The target is a HEPN domain-containing protein from Chloroflexota.

Target sequence: MSFDWSDYLKLAEALTRDPVSPGPEEASLRTAISRAYYAAYRSASNLAASRGEIVPSGLASDHGLVIAHFRNATDPARRKIGAGLSRLRGNRNKADYDDVFTGRPADTARSSVALARNILNALGSL

Starting antibody Fv, with heavy chain (HC) and light chain (LC) each numbered sequentially: VH: QVQLVESGGGVVQPGRSLRLSCAASGFTFRSYHMHWVRQAPGKGLEWVAIIYGKTDKTYYADSVKGRFTISRDNSKNTLHLQMNSLRAEDTAIYYCARDLQGGSEEEDFNVMAVWGQGTTVTVSS VL: QSVLTQPPSVSEAPRQRVTISCSGSSSNIEFNLVNWYQQFPGKAPKLLIYYNNNRPSGVSDRFSGSKSGTSASLAISGLQSEDEAYYYCAAEDDDRNGLVFGGGTKLTVL

In silico complex, binder last:
Amino acid sequence: MSFDWSDYLKLAEALTRDPVSPGPEEASLRTAISRAYYAAYRSASNLAASRGEIVPSGLASDHGLVIAHFRNATDPARRKIGAGLSRLRGNRNKADYDDVFTGRPADTARSSVALARNILNALGSL
Amino acid sequence: QVQLVESGGGVVQPGRSLRLSCAASGFTFRSYHMHWVRQAPGKGLEWVAIIYGKTDKTYYADSVKGRFTISRDNSKNTLHLQMNSLRAEDTAIYYCARDLQGGSEEEDFNVMAVWGQGTTVTVSS
Amino acid sequence: QSVLTQPPSVSEAPRQRVTISCSGSSSNIEFNLVNWYQQFPGKAPKLLIYYNNNRPSGVSDRFSGSKSGTSASLAISGLQSEDEAYYYCAAEDDDRNGLVFGGGTKLTVL
């Protein structure tokens, strides 16, 4: 059975509404931000690969490959998906790698889960 | 208490210049994106410009691009709007607003979370 | 005229529910996030709803936002006379490299 990547978005939405206690609140929100990106990224990558549009290498460069594929598409909906993935990736980089989170993690999590939901919906309509 | 107080409005002739100021207090001014929004008499809201926190990168509505310049003075916690080549259609109440966050432009969706009370600009012959 | 389309006015009786619609496009509502602002006459706007459906601290849970496709909606339940105001939707617009507003909706409580 293959993993349903949209379950990461369900988890991210739950962590954003009710950060884990007694665990650190910011870690829950950073996890939500990161998983929202991966839900959208993996769903987009799998769709493009299933249609023969890309051949993922399995390497970290795949993030840029997938995003560029959508951003450079002739179809406006795909270009919007690519732009959204790029925004989510920026938030994920901050959540995963920055020792100090600039901004308010709760609001960044809220925007990341909302944007990831938009992208999943758009992918379902392609 | 987050406060934003605009000043510098007035009556000017078309083609002239005016400089608006917005005094900010109660938050780390340099960290937040800041906006100008205007509202012509009896009309709706129109976004004018943004200056991003930390980077000071700027973007403008097409209606003012090339004529208006948004800037900030972080040492005085003051936002500015330099308005050149004013036209009658620039007549409006001008609000300054603080964004919800001050992250990078690629990550943030802009939201005007805190607003001043506005300053009135009238451009008439 | 305005990039986002709102009805010019809506009205409803006290204690009832009203919705205010906001229609846009793929360059704004569909792929970006929708915010709502409340403005009383003679006053500055106030943030009411952000990122489609989040309420700032101090905003009553009688206010809620939703979005489907290129349309967004503000719902107000348990209408009170204090809710009489103008309501504006807003979003980023990719084609304009900035923010766009709806034309505003005047709410009247009958």
């Amino acid at each position: 059975m293959s993993f349903d990547w949209s379950d990461y978005l369900k988890l991210a939405e739950a962590l954003t509404r009710d950060p884990v206690s007694p665990g650190p609140e910011e870690a829950s929100l950073r996890t939500a931000i990161s998983r929202a990106y991966y839900a959208a990224y993996r769903s987009a990558s799998n769709l493009a690969a299933s249609r023969g549009e890309i051949v993922p290498s399995g390497l970290a460069s795949d993030h840029g490959l997938v995003i560029a594929h959508f951003r450079n598409a002739t179809d406006p909906a795909r270009r919007k998906i690519g732009a959204g993935l790029s925004r989510l990736r920026g938030n994920r980089n901050k959540a995963d790698y920055d020792d100090v989170f600039t901004g308010r993690p709760a609001d960044t999590a809220r925007s990341s889960v909302a944007l990831a939901r938009n992208i999943l919906n758009a992918l379902g309509s392609l | 208490q987050v406060q934003l107080v605009e000043s510098g409005g007035g009556v000017v002739q078309p083609g002239r210049s005016l400089r608006l100021s917005c005094a900010a207090s109660g938050f780390t001014f340099r960290s937040y994106h800041m906006h100008w929004v205007r509202q012509a008499p009896g009309k709706g809201l129109e976004w004018v410009a943004i200056i991003y926190g930390k980077t000071d990168k700027t973007y403008y509505a097409d209606s003012v691009k090339g004529r208006f310049t948004i800037s900030r003075d972080n040492s005085k916690n003051t936002l500015h709007l330099q308005m050149n080549s004013l036209r009658a259609e620039d007549t409006a109440i001008y609000y300054c607003a603080r964004d919800l966050q001050g992250g990078s432009e690629e990550e943030d969706f802009n939201v005007m979370a805190v607003w001043g009370q506005g300053t009135t600009v009238t451009v008439s012959s | 005229q305005s990039v986002l389309t709102q009805p010019p006015s809506v009205s409803e009786a006290p204690r009832q529910r009203v919705t205010i619609s906001c229609s846009g496009s793929s360059s704004n509502i569909e792929f970006n996030l929708v915010n709502w602002y409340q403005q009383f006459p003679g006053k500055a706007p106030k943030l009411l709803i952000y990122y489609n459906n989040n309420r700032p601290s101090g905003v009553s849970d009688r206010f809620s936002g939703s979005k489907s496709g290129t349309s967004a909606s503000l719902a107000i339940s348990g209408l009170q006379s204090e809710d009489e105001a103008y309501y504006y939707c807003a979003a980023e617009d990719d084609d304009r490299n900035g923010l766009v507003f709806g034309g505003g909706t005047k709410l009247t409580v009958l």

Every structure and binding change here comes from a model's prediction, not from a measurement.

What happens if we change HC Gln101 to Trp, LC Phe31 to Glu, LC Tyr50 to Lys and LC Tyr51 to Ser?

Result: Predicted affinity is far lower, and the mutant has no reliable pose. HC Gln101 had hydrogen-bonded to target Arg104 and Thr108, and LC Tyr50 to target Asp107 and Arg110. LC Phe31 and Tyr51 had supplied aromatic packing. With so much removed together, no single substitution can be blamed.

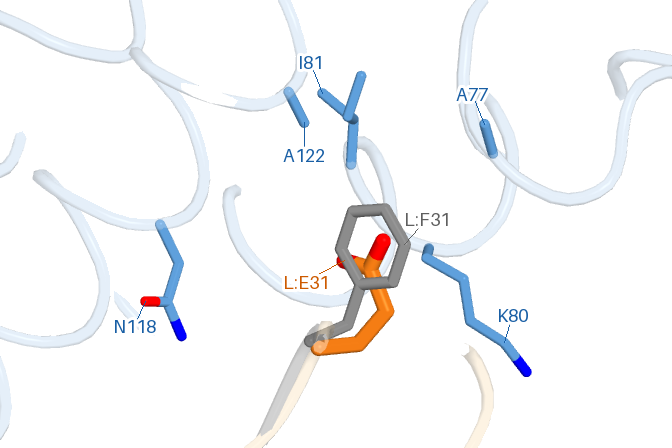
LC Phe31 to Glu overlaid on the earlier pose near target Ala77, Lys80 and Ala122, with the old side chain gray, the new one orange and target residues blue. Dashes in these pictures mark polar contacts in a single prediction; the discussion ignores those that don't recur across predictions.

How about HC Glu107 to Tyr with HC Phe109 to Asn, both in CDR-H3?

Result: The modelled interaction gets weaker, and its geometry becomes uncertain. HC Glu107 had rested against target Gly90, and HC Phe109 against target Arg87 and Leu115. A small polar Asn probably replaces that greasy ring poorly, though the Tyr may also contribute.

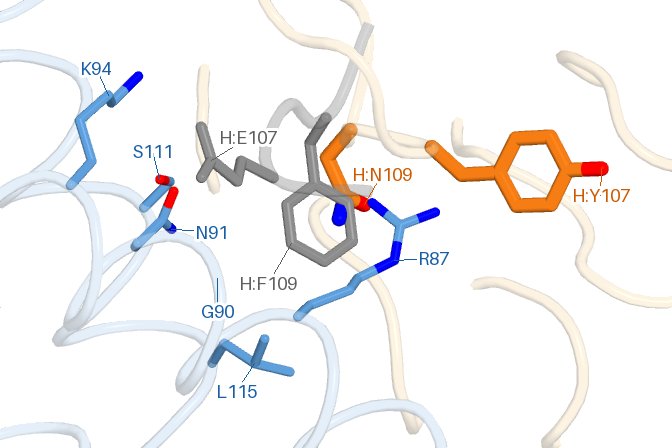
HC Glu107 to Tyr and Phe109 to Asn overlaid on the earlier pose near target Arg87, Gly90 and Leu115.

What does LC Tyr51 to Gln, in CDR-L2, do alone?

Result: This mutant falls far behind in the prediction, with no dependable placement. The Tyr had lain against Asp107, Arg110 and Ser111 on a target helix. Gln can still hydrogen-bond, so the broad, flat ring is likely what matters.

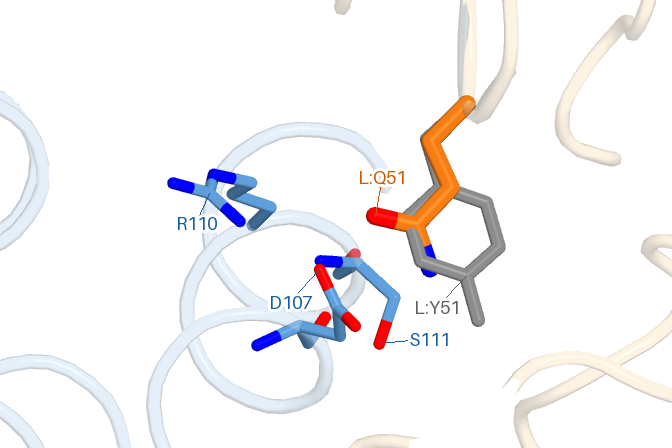
LC Tyr51 to Gln overlaid on the earlier pose beside target Asp107, Arg110 and Ser111.

What about HC His33 to Asn, in CDR-H1?

Result: Predicted affinity is higher, making this the incumbent, the best design so far. Neither side chain touches the target consistently, and HC Glu107 loses its packing on target Gly90. The contacts do not explain the gain.

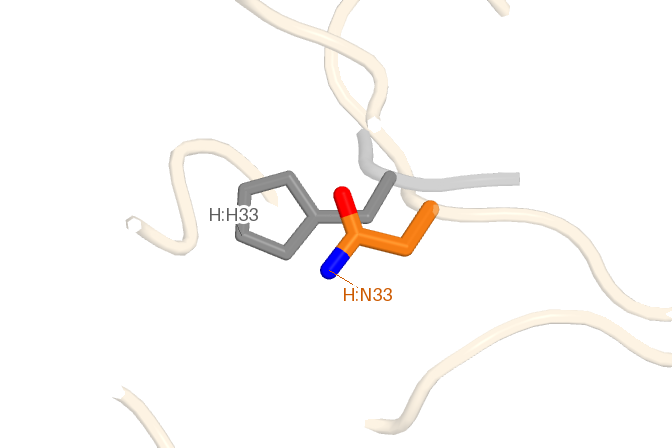
HC His33 to Asn, with no target residue close enough to draw.

What comes of HC Glu105 to Asp plus HC Glu107 to Asn, in CDR-H3?

Result: The modelled interaction gets stronger, and both substitutions join the incumbent. HC Asp105 now grazes target Lys94, while HC Asn107 brushes target Ser86, Arg87, Gly90 and Asn91, where the Glu had only grazed Arg87. Their neighbors gain hydrogen bonds: HC Glu106 through backbone to target Arg87, and HC Asp108 to target Asn91. Shorter side chains may let the loop settle closer.

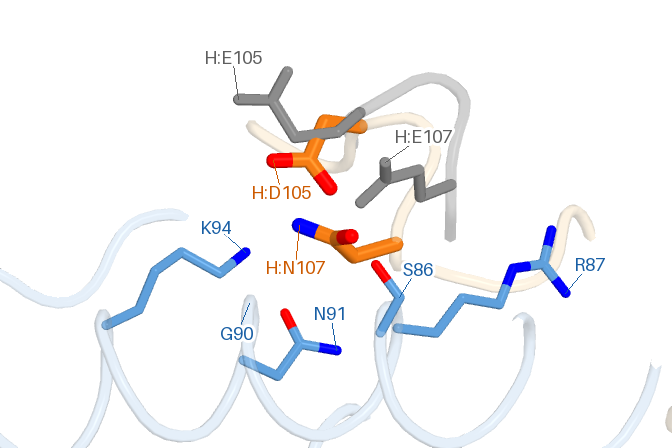
HC Glu105 to Asp and Glu107 to Asn near target Arg87, Gly90, Asn91 and Lys94.

How does HC Gly53 to Ala, in CDR-H2, fare?

Result: The prediction is essentially unchanged, so the incumbent stays. Neither residue makes a lasting target contact, and the added methyl seems to make little difference.

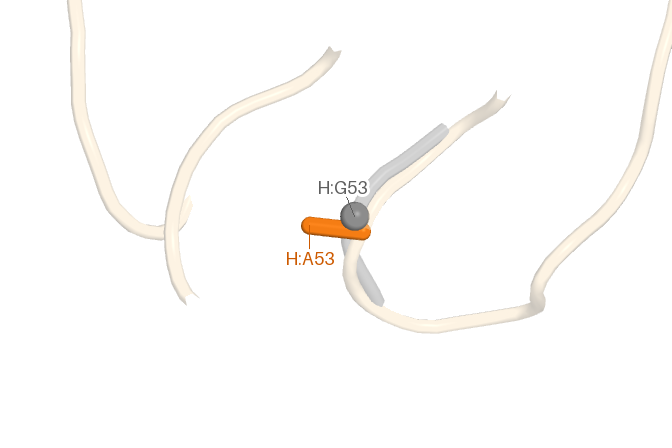
HC Gly53 to Ala, with no target residue near enough to show.

What if LC Asn54, in CDR-L2, and LC Glu92, in CDR-L3, both become Tyr?

Result: The pair comes out behind in the prediction. LC Tyr54 keeps the packing on target Arg110 and adds target Thr16, but LC Tyr92 gives up the salt bridge to target Arg87. HC Gln101 also loses target Arg104, and HC Asp108 its bond to target Asn91. The extra packing apparently cannot repay these losses.

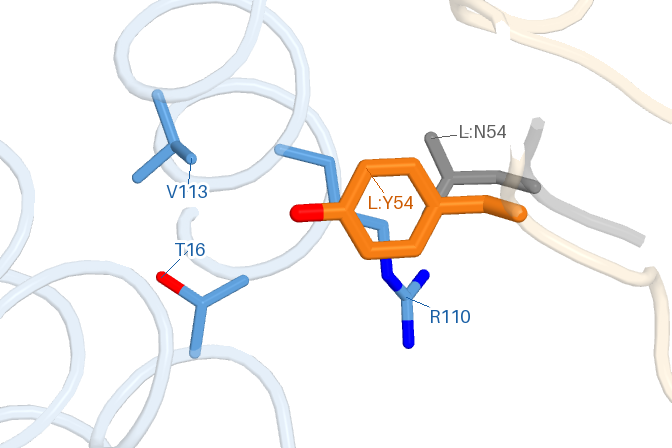
LC Asn54 to Tyr beside target Thr16, Arg110 and Val113.

What follows from HC Asn107 to Gly, HC Phe109 to Met, LC Leu33 to Phe and LC Glu92 to Leu?

Result: Modelled binding is much weaker, and no convincing pose emerges. HC Asn107, HC Phe109 and LC Glu92 had all met target Arg87, and Leu cannot replace the Glu's salt bridge. LC Leu33 had packed against target Ser111 and Ala114, where Phe may be too bulky. These effects cannot be separated.

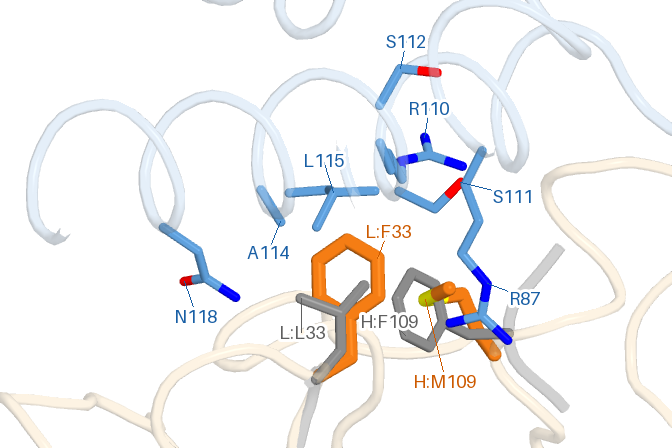
LC Leu33 to Phe and HC Phe109 to Met overlaid on the earlier pose near target Arg87, Ser111, Ala114 and Leu115.

And HC Asn107 to Gly with LC Phe31 to Leu, LC Asn32 to Thr and LC Tyr51 to Leu?

Result: Predicted affinity drops sharply. LC Leu31 keeps target Lys80 but loses Ala77 and Ala122, LC Leu51 retains only target Asp107, and LC Thr32 lacks the backbone hydrogen bond to target Asn118. HC Leu100 and Gln101 let go of target Arg104. New contacts, including a backbone bond from HC Gly107 to target Arg87 and a salt bridge from HC Lys54 to target Asp98, do not compensate. Leu probably covers too little of the surface the rings occupied.

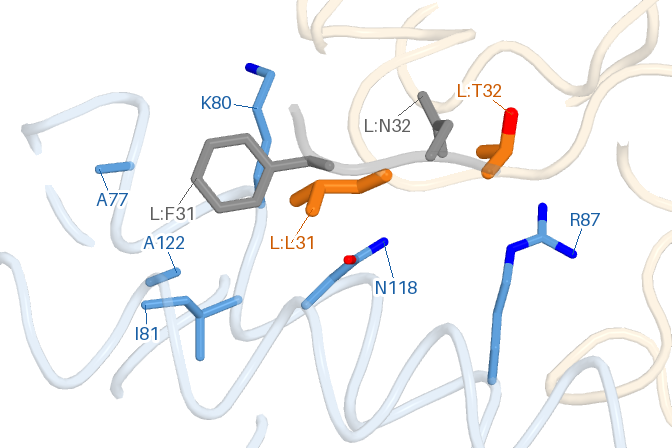
LC Phe31 to Leu and Asn32 to Thr near target Ala77, Lys80, Asn118 and Ala122.

What is the effect of HC Glu106 to Asp, in CDR-H3?

Result: The mutant is about level in the prediction and is not kept. The backbone hydrogen bond to target Arg87 fades to a light touch and HC Asp108 loses target Asn91, while HC Gln101 gains packing on target Asp107. These shifts may roughly cancel.

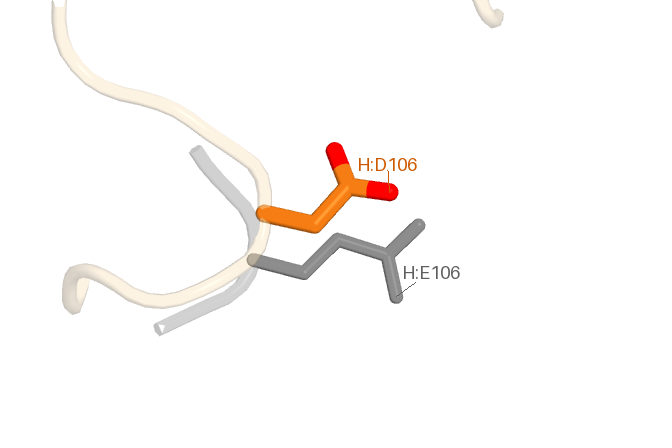
HC Glu106 to Asp, with no target residue within drawing range.

Where do HC Gly103 to Arg, LC Ser27 to Gly, LC Leu33 to Phe and LC Tyr50 to Ser lead?

Result: The modelled interaction gets far weaker, leaving the pose unresolved. HC Gly103 and LC Ser27 had only skimmed the target. Likelier causes are crowding at LC Leu33 and the loss of framework residue LC Tyr50, since Ser is probably too short to reproduce its hydrogen bonds and packing with target Asp107 and Arg110.

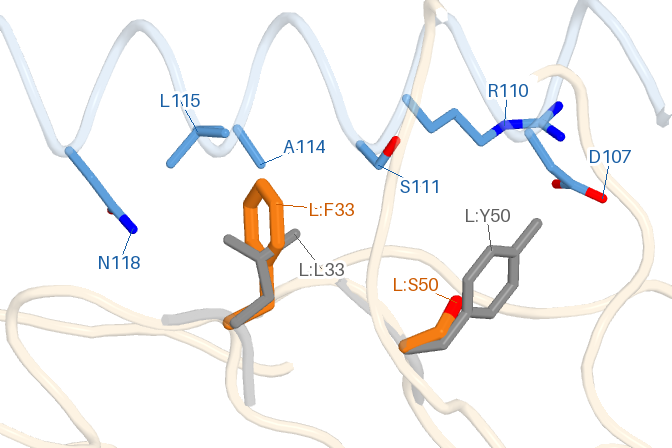
LC Leu33 to Phe and Tyr50 to Ser overlaid on the earlier pose near target Asp107, Arg110, Ser111 and Ala114.

What happens with LC Asn52 to Arg, in CDR-L2?

Result: Predicted affinity is much lower, and the model cannot place the antibody reliably. The Asn had made only glancing contact with target Ala114 and Asn118. A long, positive side chain may crowd this helix or be repelled by nearby target Arg117.

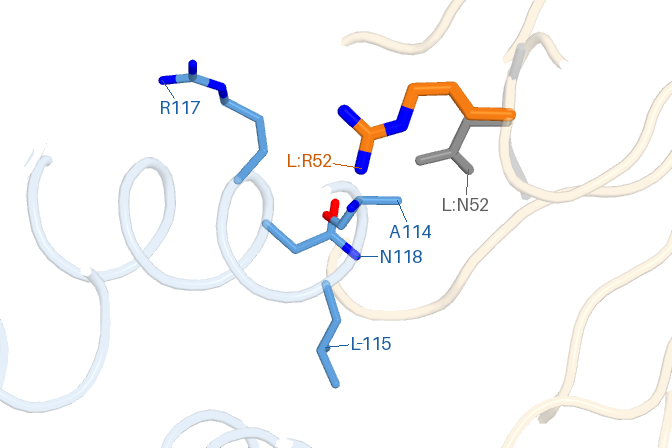
LC Asn52 to Arg overlaid on the earlier pose near target Ala114, Arg117 and Asn118.

How about LC Ser26 to Asp with LC Phe31 to Ala, both in CDR-L1?

Result: The incumbent stays ahead in the prediction. Both new residues still pack on target Lys80, but LC Ala31 cannot reach target Ala77 or Ala122. The salt bridge from LC Asp94 to target Lys80 also goes, as does HC Glu106's backbone bond to target Arg87. The missing ring is a plausible cause, though it is not tested alone.

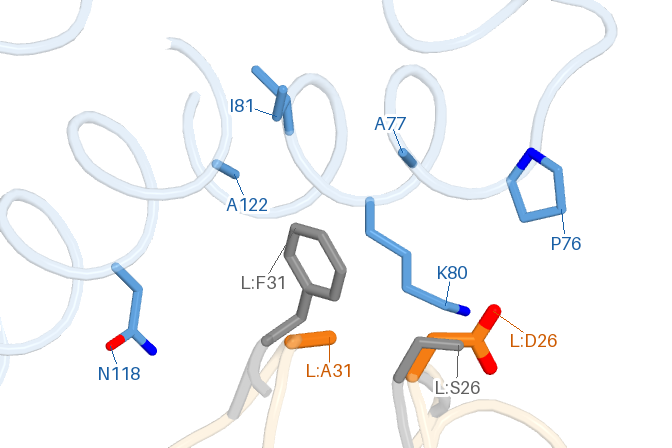
LC Ser26 to Asp and Phe31 to Ala near target Ala77, Lys80 and Ala122.

What does LC Leu33 to Trp, in CDR-L1, do alone?

Result: Modelled binding weakens greatly, with no trustworthy pose. The Leu had fitted against target Ser111 and Ala114. Such small side chains let the helix come close, probably leaving no room for Trp. That reading also fits both mutants carrying Phe here.

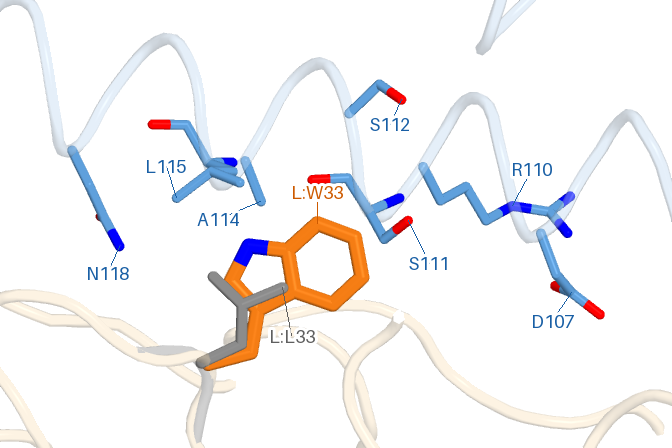
LC Leu33 to Trp overlaid on the earlier pose near target Ser111, Ala114 and Leu115.

What comes of HC Gly103 to Asn, LC Ile29 to Asp, LC Glu30 to Leu and LC Asn52 to Asp?

Result: This mutant comes out ahead in the prediction and becomes the incumbent. HC Asn103 packs on target Thr102, which the Gly only brushed, and LC Asp52 hydrogen-bonds to target Asn118. LC Asp29 grazes target Lys80, while LC Leu30 makes no steady contact. LC Phe31 trades target Ala77 for Ile81 and Leu115 and gains a backbone bond to target Asn118, as LC Asn32 and Lys67 lose their bonds to it. The added acids may suit this basic surface, but the credit belongs to the group.

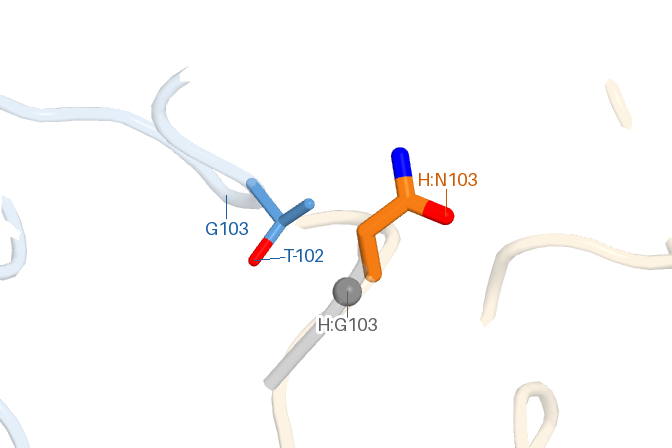
HC Gly103 to Asn beside target Thr102 and Gly103.

That mutant is the best overall, with a confidently modelled interface and far higher predicted affinity than the start. It carries HC Asn33, Asn103, Asp105 and Asn107, and LC Asp29, Leu30 and Asp52.

Final sequence: VH: QVQLVESGGGVVQPGRSLRLSCAASGFTFRSYNMHWVRQAPGKGLEWVAIIYGKTDKTYYADSVKGRFTISRDNSKNTLHLQMNSLRAEDTAIYYCARDLQGNSDENDFNVMAVWGQGTTVTVSS VL: QSVLTQPPSVSEAPRQRVTISCSGSSSNDLFNLVNWYQQFPGKAPKLLIYYDNNRPSGVSDRFSGSKSGTSASLAISGLQSEDEAYYYCAAEDDDRNGLVFGGGTKLTVL

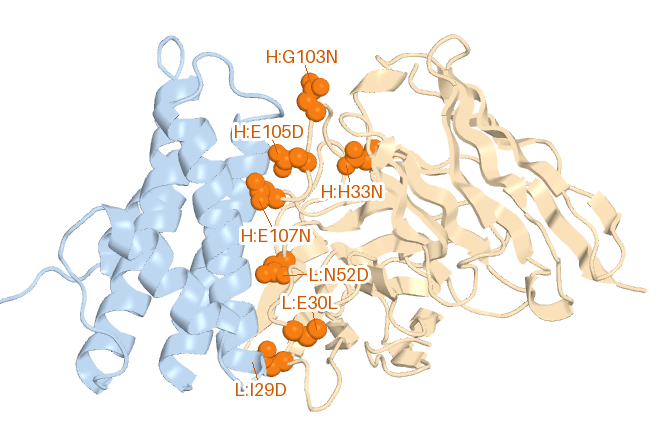
The final complex, with the target pale blue, the antibody pale orange and side chains that differ from the start as orange spheres.

For this target, the predictions favor aromatic packing on the helices, supported by acidic partners for their positive charges. Keep LC Tyr51 against target Asp107, Arg110 and Ser111, with LC Tyr50 hydrogen-bonding alongside. Keep LC Phe31 among target Ile81, Leu115, Ile119 and Ala122, and HC Phe109 on target Arg87 and Leu115. LC position 33 suits a medium-sized aliphatic side chain such as Leu.

Among the polar contacts, the favored design pairs LC Glu92 with target Arg87, LC Asp94 with target Lys80, HC Asp105 and Asp108 with target Lys94, and LC Asp52 with target Asn118. CDR-H3 adds hydrogen bonds involving backbone, from HC Leu100 and Gln101 to target Arg104 and from HC Glu106 and Asn107 to target Arg87.

The clearest things to avoid, each predicted to be costly alone, are Gln in place of LC Tyr51, Trp at LC position 33 and Arg at LC position 52. Removing the other interface rings or the LC Glu92 salt bridge also looks unfavorable, though that evidence comes only from combined substitutions.